# Shaping a Minibinder Against a Fusobacterium DMP19 Family Protein

A helical tryptophan stood out on the surface of the target, a DMP19 family protein from Fusobacterium, and the first helix of a 66-residue minibinder lay across it. None of these binders was made or assayed, so all structures and binding effects are predictions.

Target sequence: MEVTEDLWWKTFEKYGEKFAEAKPNYDNLDEKTQEIGVLFQYELDIYNGGFLQAFCNWGYNSYLLEIKALEKIGANNSKRILEECYSVIVKLENDDRLKELWDIPKYLTVEDEEKLNSLDEEYWEDEDNIMEKMYNFYIK

Starting binder: MTKEEKVEISKKIRKLIKKAREELSIEVYEEVEKEVLELIEKIAPEIRKLAYYKLKKIGEEVKKAQ

Computed backbone of the complex, before any changes:
Amino acid sequence: MEVTEDLWWKTFEKYGEKFAEAKPNYDNLDEKTQEIGVLFQYELDIYNGGFLQAFCNWGYNSYLLEIKALEKIGANNSKRILEECYSVIVKLENDDRLKELWDIPKYLTVEDEEKLNSLDEEYWEDEDNIMEKMYNFYIK
Amino acid sequence: MTKEEKVEISKKIRKLIKKAREELSIEVYEEVEKEVLELIEKIAPEIRKLAYYKLKKIGEEVKKAQ
């Protein structure tokens, strides 16, 4: 069965909502809800503004949840790409100039931005078929 | 809006921002600003924040170069 964007949205939207409502204390959610919730929210942000938008909105702990969830559903190409994205910004992790996560874009070089843009474009090719992998793992 | 449509708009915005950054002229900046702002209105509000930050930073650099 082909997983359309409409089916995916209807199936998983409430998990994304619960994840957003729990922010930043995801431990109140069961493991399944954390996994689906972070996967849903990352898909929204990556297709709107790339990895940088996702990380700036959700932070490091959500990034770790996303990486673990991608591995769990077998989306290893997507996982690799996001790990490469994080490697570009990790140098800023303890930078005192960051007063909030959304300060990160201010301190990236042009070279950093071009690398992140290239990785986003690779992610958007969606070799893993994230929507299908999510549906098959959690629903079928 | 489909994922493919969002990707196309994001690529256009990134190309425009690159042009404005490389040219650093008021004329190019004003053209890019107008076109980026029109494209942003087609995308979810969250993307507006990142593109807006980049656009404002380029505008400051253009003013310094004047």

That tryptophan, target W124, shared the site with aromatic Y47 and W102 and several acidic residues. Each step applied mutations to the running best, and only a predicted gain was carried forward. Residues belong to the binder unless assigned to the target.

## Helix 1 and the loop before helix 3

Step 1 combined K6Y, R14A and E46R. K6 had grazed target Y47 and N48, R14 had lain against target N117 and W124 while pairing with D120, and E46 had touched target Q53. The predicted loss was large. No reliable binding arrangement emerged, and the damage could not be assigned to any one mutation.

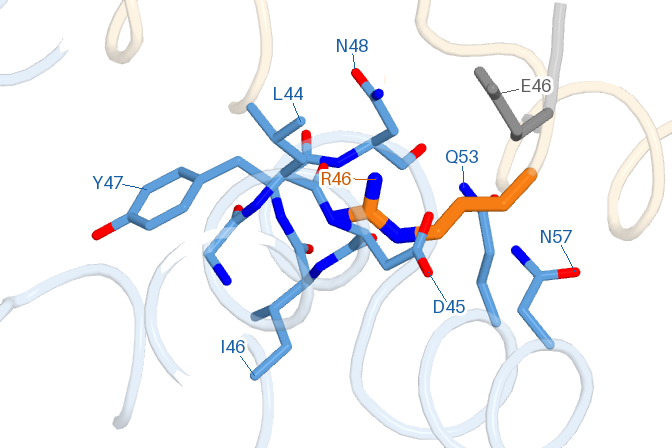
E46R overlaid on the earlier pose near target N48 and Q53, with the old side chain gray, the new one orange and target residues blue. These views use one predicted model apiece and draw its polar contacts as dashes; only those that persist from model to model count as bonds in the text.

Step 2 paired K3R with R48K. K3 had rested on target E5 and Y47 and formed a salt bridge with E43, while R48 had no lasting partner. A predicted gain made this the running best. R3 kept the lysine's contacts and also reached target M131 and D126, whereas K48 stayed free. Arginine's longer reach plausibly helped, although the mutations were not separated.

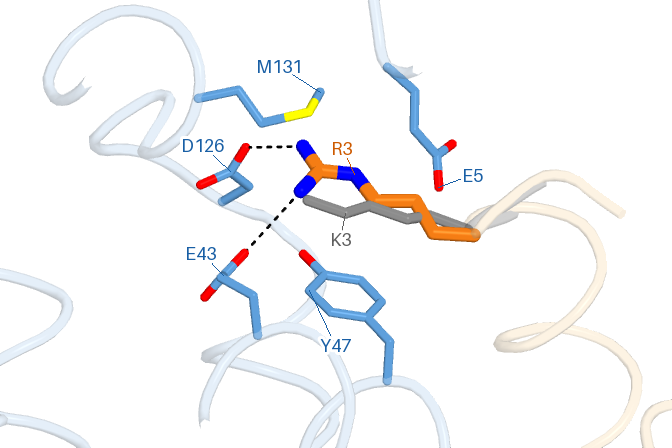
K3R among target E5, E43, Y47, D126 and M131.

Step 3 introduced I47D in the loop, where isoleucine had leaned on target N48. Predicted binding was essentially unchanged, and the running best stood. Aspartate touched the same asparagine, suggesting that this contact did not require a hydrophobic side chain.

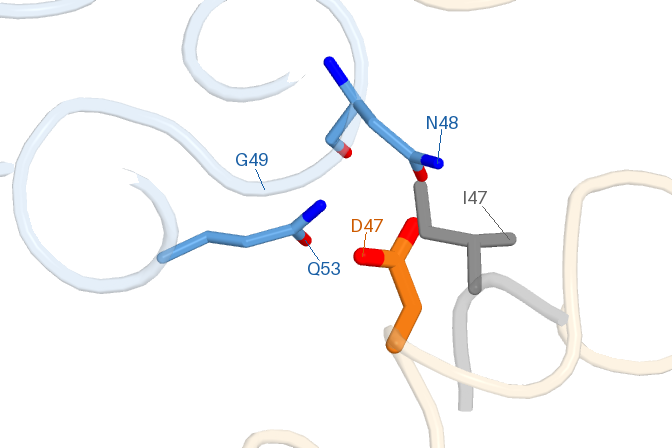
I47D beside target N48, G49 and Q53.

Step 4 joined R3F to I47D, replacing the arginine that paired with target E43 and D126 and the isoleucine beside target N48. The result was a predicted gain, and both mutations were kept. F3 lost the salt bridges but settled among target E5, W8, E43, L44, Y47 and M131. D47 hydrogen-bonded to target N48 and Q53, despite the like charge of nearby target D45. Since I47D alone had been neutral, the gain probably came from fitting a ring into this largely hydrophobic pocket.

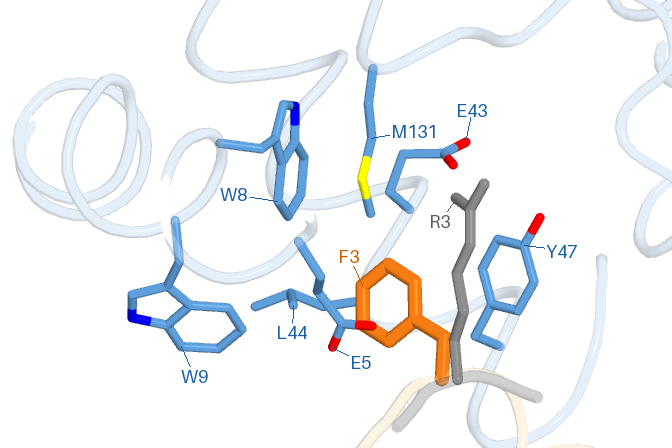
R3F amid target W8, L44, Y47 and M131.

Step 5 made F3W in that pocket and K6G at a lysine that had touched target N48. A large predicted loss followed, with no dependable placement of the binder. Tryptophan may have been too bulky, or glycine may have loosened helix 1.

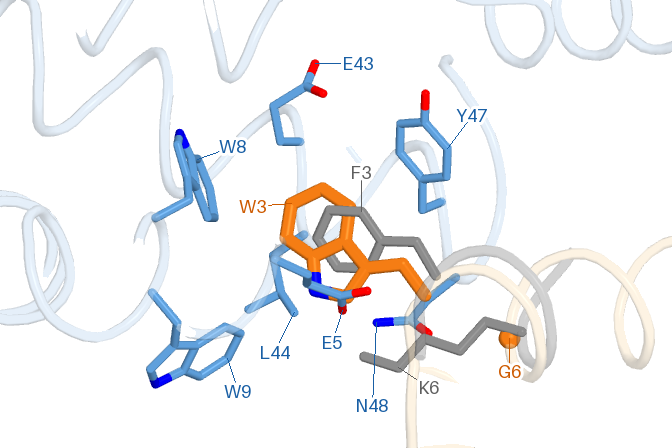
F3W and K6G near target W8, L44, Y47 and N48.

## The contact faces of helices 1 and 3

Step 6 placed L50F in helix 3, where leucine had nestled against target G49, W102 and P105. It brought a large predicted loss. Phenylalanine kept target W102 and reached L52 but left G49 and P105, and helix 1 lost packing with target E121 and V110. The rigid ring probably fitted poorly and nudged the binder aside.

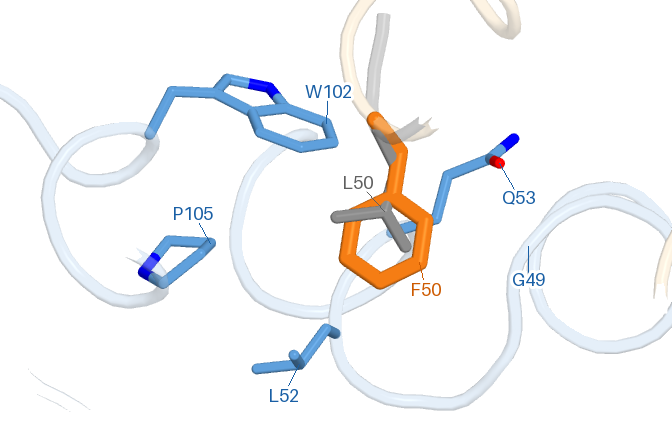
L50F beside target G49, L52, W102 and P105.

Step 7 applied K11M to a lysine that had lain across target E121 and W124. The predicted loss was severe. The binder adopted a different pose, with M11 against target E5, W8, W9 and L44. Methionine may have been drawn toward the hydrophobic pocket, whereas lysine suited the acidic surroundings of target W124.

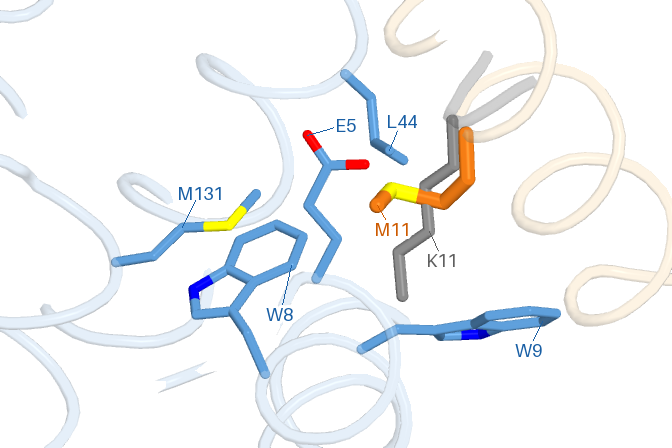
K11M near target E5, W8, W9 and L44, with the old binder overlaid on the new pose.

Step 8 combined F3L with R14Y. F3 had filled the pocket, and R14 had bonded to target N117 and D120 beside W124. Together they produced a large predicted loss and no trustworthy complex. Poorer pocket filling and an awkward tyrosine were both possible causes.

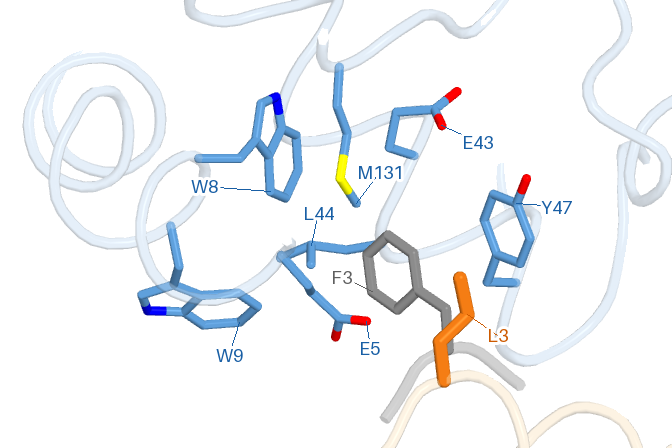
F3L overlaid on the earlier pose among target W8, L44, Y47 and M131.

Step 9 made F3G and K49N, removing the pocket ring and a lysine that had rested on target W102. This variant suffered a large predicted loss and could not be placed reliably. Glycine would leave the pocket empty, a likely cost, though K49N may have contributed.

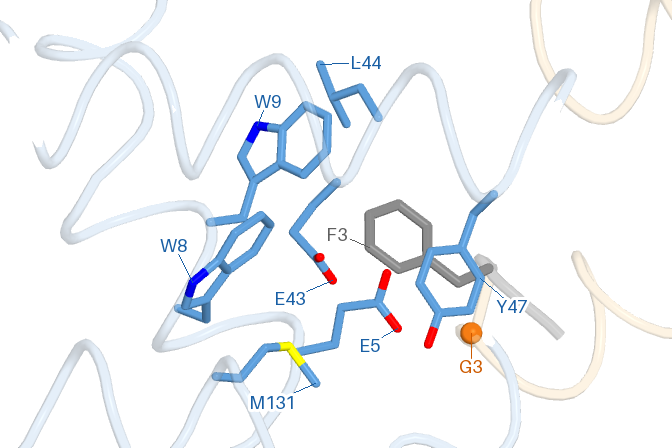
F3G near target W8, L44, Y47 and M131.

Step 10 brought together F3L, D47S and K49L, at residues that had engaged the pocket, target N48 and Q53, and target W102, respectively. The predicted loss was large, and no clear pose formed. Sharing F3L with step 8 cast suspicion on that mutation without isolating it.

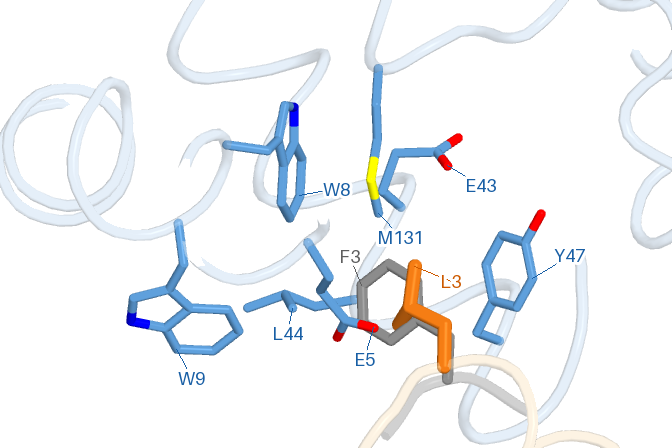
F3L beside target W8, E43, L44 and Y47.

Step 11 introduced V7Y where valine had sat between target Y47 and W124. A steep predicted loss resulted, leaving the binder without a credible position. The space between the target's rings probably could not accommodate tyrosine.

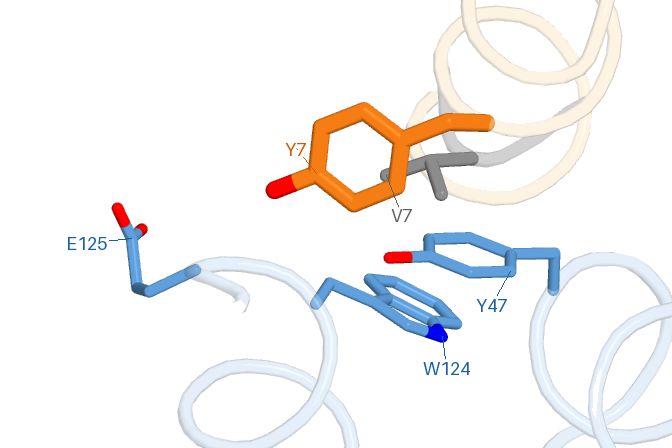
V7Y near target Y47, W124 and E125.

## Helix 3 and its partners across the interface

Step 12 made K57M. Lysine had paired with target E113 and hydrogen-bonded to the target backbone at P105 and L108. The mutation gave a predicted gain and entered the running best. M57 lay against target P105 and K106, while K48 gained a hydrogen bond to the backbone of target N48 and the L50 backbone gained one to target Q53. Nonpolar packing and a small resettling of helix 3 apparently outweighed the lost polar bonds.

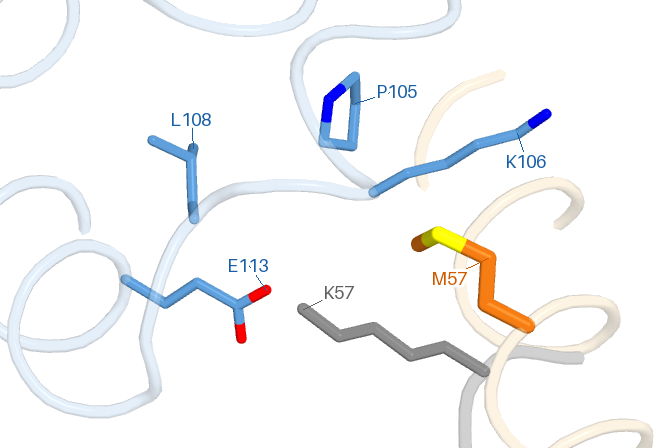
K57M beside target P105, K106, L108 and E113.

Step 13 combined F3Y, D47Q and K54G. F3 had occupied the pocket, D47 had contacted target N48 and Q53, and K54 had only brushed target E113. The outcome was a large predicted loss with no convincing pose. A buried hydroxyl, a longer loop side chain or a helix weakened by glycine could each have been responsible.

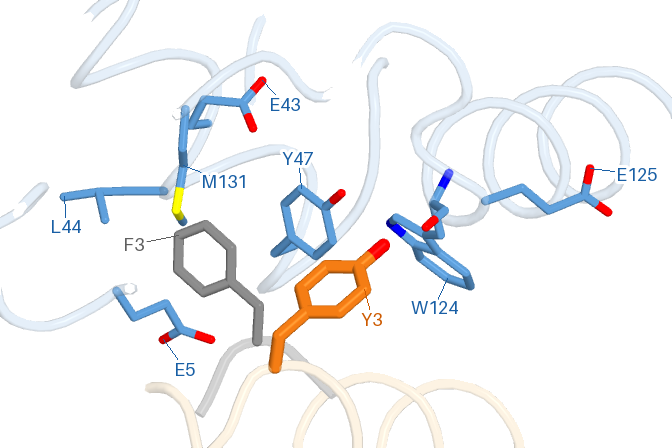
F3Y overlaid on the earlier pose near target E43, L44, Y47 and M131.

Step 14 paired Y53R with M57K, where Y53 had leaned on target W102 and M57 on target P105 and K106. They caused a large predicted loss. The binder shifted to another pose, with R53 pairing with target E113 and K57 touching target N117. Lysine at 57 had been compatible with the earlier pose, so Y53R was the likelier cause of the shift.

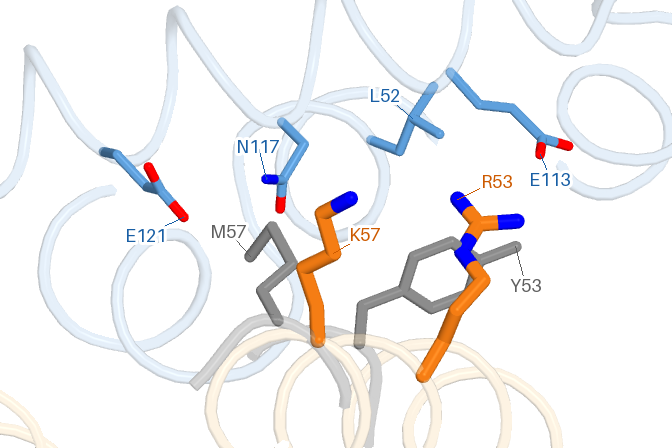
Y53R and M57K near target E113 and N117, with the old binder overlaid on the new pose.

## Polar contacts along the site

Step 15 made R14L and K49H. R14 had bonded to target G49, N117 and D120 alongside W124, and K49 had touched target W102. Neither a clear gain nor a clear loss was predicted, so the pair was set aside. L14 still lay on target N117 and W124, H49 hydrogen-bonded to the backbone of target N48, and K48 took up contact with target W102. The salt bridge at position 14 thus seemed replaceable, at least alongside these new contacts.

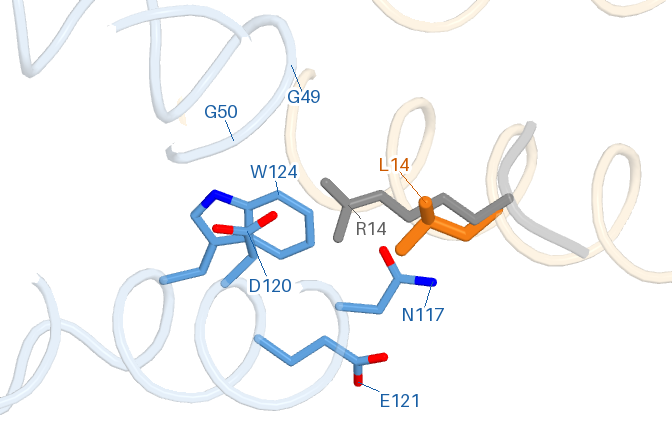
R14L among target G49, N117, D120 and W124.

Step 16 coupled F3I in the pocket with R21K, at an arginine that had touched target V110 and paired with E113. A predicted loss resulted. I3 no longer reached target W8, E43 or L44, K21 kept the salt bridge but left target V110, and K6 lost its contacts. Reduced packing at either mutated position could explain the decline.

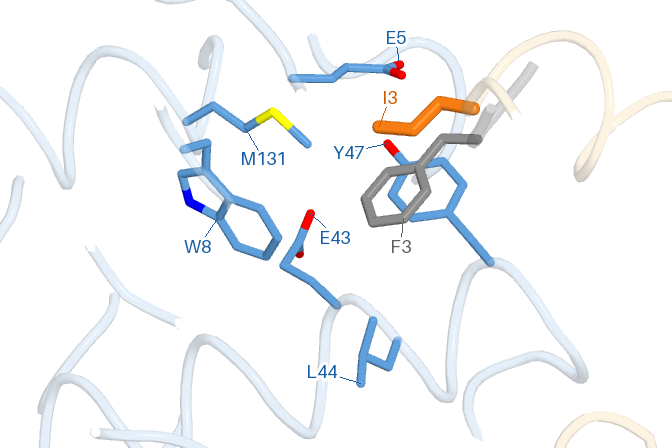
F3I near target W8, L44, Y47 and M131.

Step 17 introduced D47T, where aspartate had rested on target N48 and bonded through its backbone to target Q53. This registered as a predicted loss. Threonine preserved both contacts, but L50 parted from target Q53 and M57 from target P105. The branched side chain may have altered how the loop positioned helix 3.

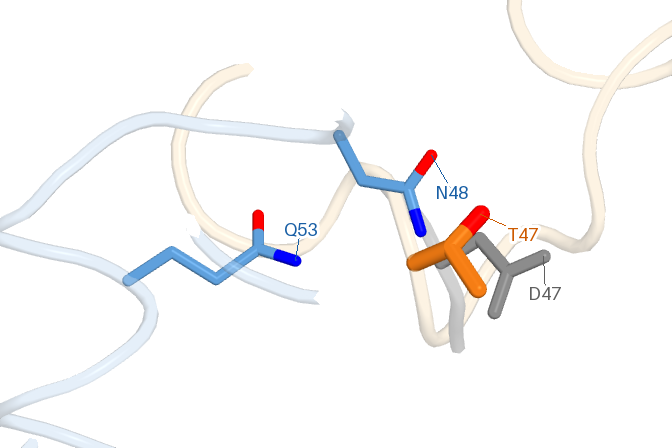
D47T beside target N48 and Q53.

Step 18 combined K48R, K56E and M57K. K48 had bonded to target N48, K56 had lacked a stable partner, and M57 had lain on target P105 and K106. The predicted gain was large, and all were kept. K57 recovered its bonds to target P105, L108 and E113, while R48 and E56 made no persistent target contact. The contacts did not explain the gain, since step 12 had favored methionine at 57. E56 may have improved the charge balance of lysine-rich helix 3, but it was never isolated.

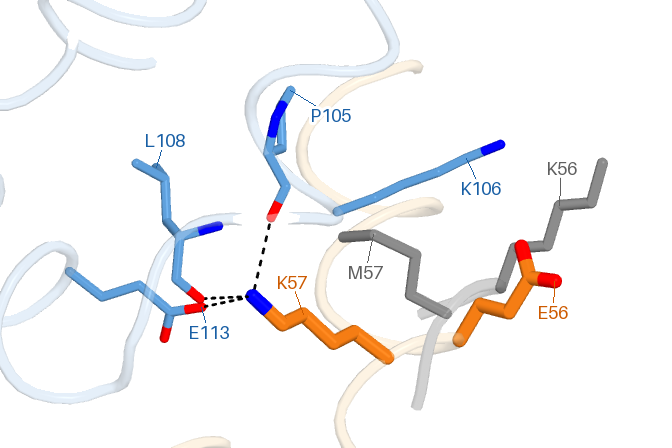
M57K and K56E with target P105, K106, L108 and E113.

## The whole interface

Step 18 yielded the best design overall, a large predicted gain over the start, from which it differed by K3F, I47D and K56E.

Final binder: MTFEEKVEISKKIRKLIKKAREELSIEVYEEVEKEVLELIEKIAPEDRKLAYYKLEKIGEEVKKAQ

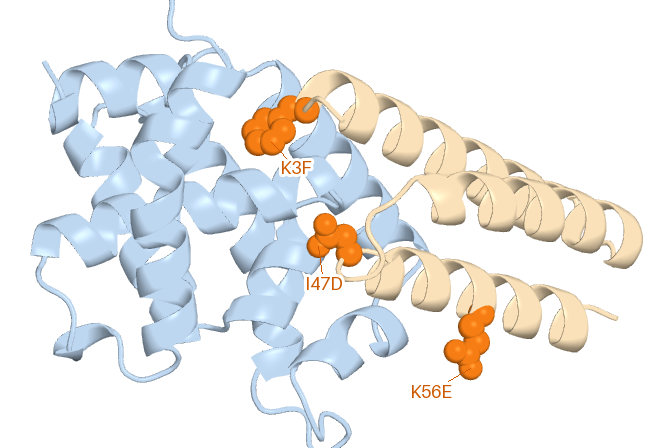
The final complex, with the target pale blue, the binder pale orange and side chains that differ from the start as orange spheres.

On helix 1, the predictions favored phenylalanine at 3 for the pocket lined by target W8, L44, Y47 and M131, compact valine at 7, and lysine at 11 beside target E121 and W124. Arginines at 14 and 21 complemented target D120 and E113, although leucine at 14 was tolerated together with K49H.

In the loop, aspartate or isoleucine suited position 47. On helix 3, the predictions favored leucine at 50 and tyrosine at 53 against target W102. Position 57 accepted methionine for packing or lysine for polar bonds, with lysine faring best alongside R48 and E56.

The predictions argued against aromatic rings at 7 or 50, methionine at 11 and threonine at 47. Every variant that replaced F3 or put glycine into a helix also lost predicted binding, though always in company with other mutations.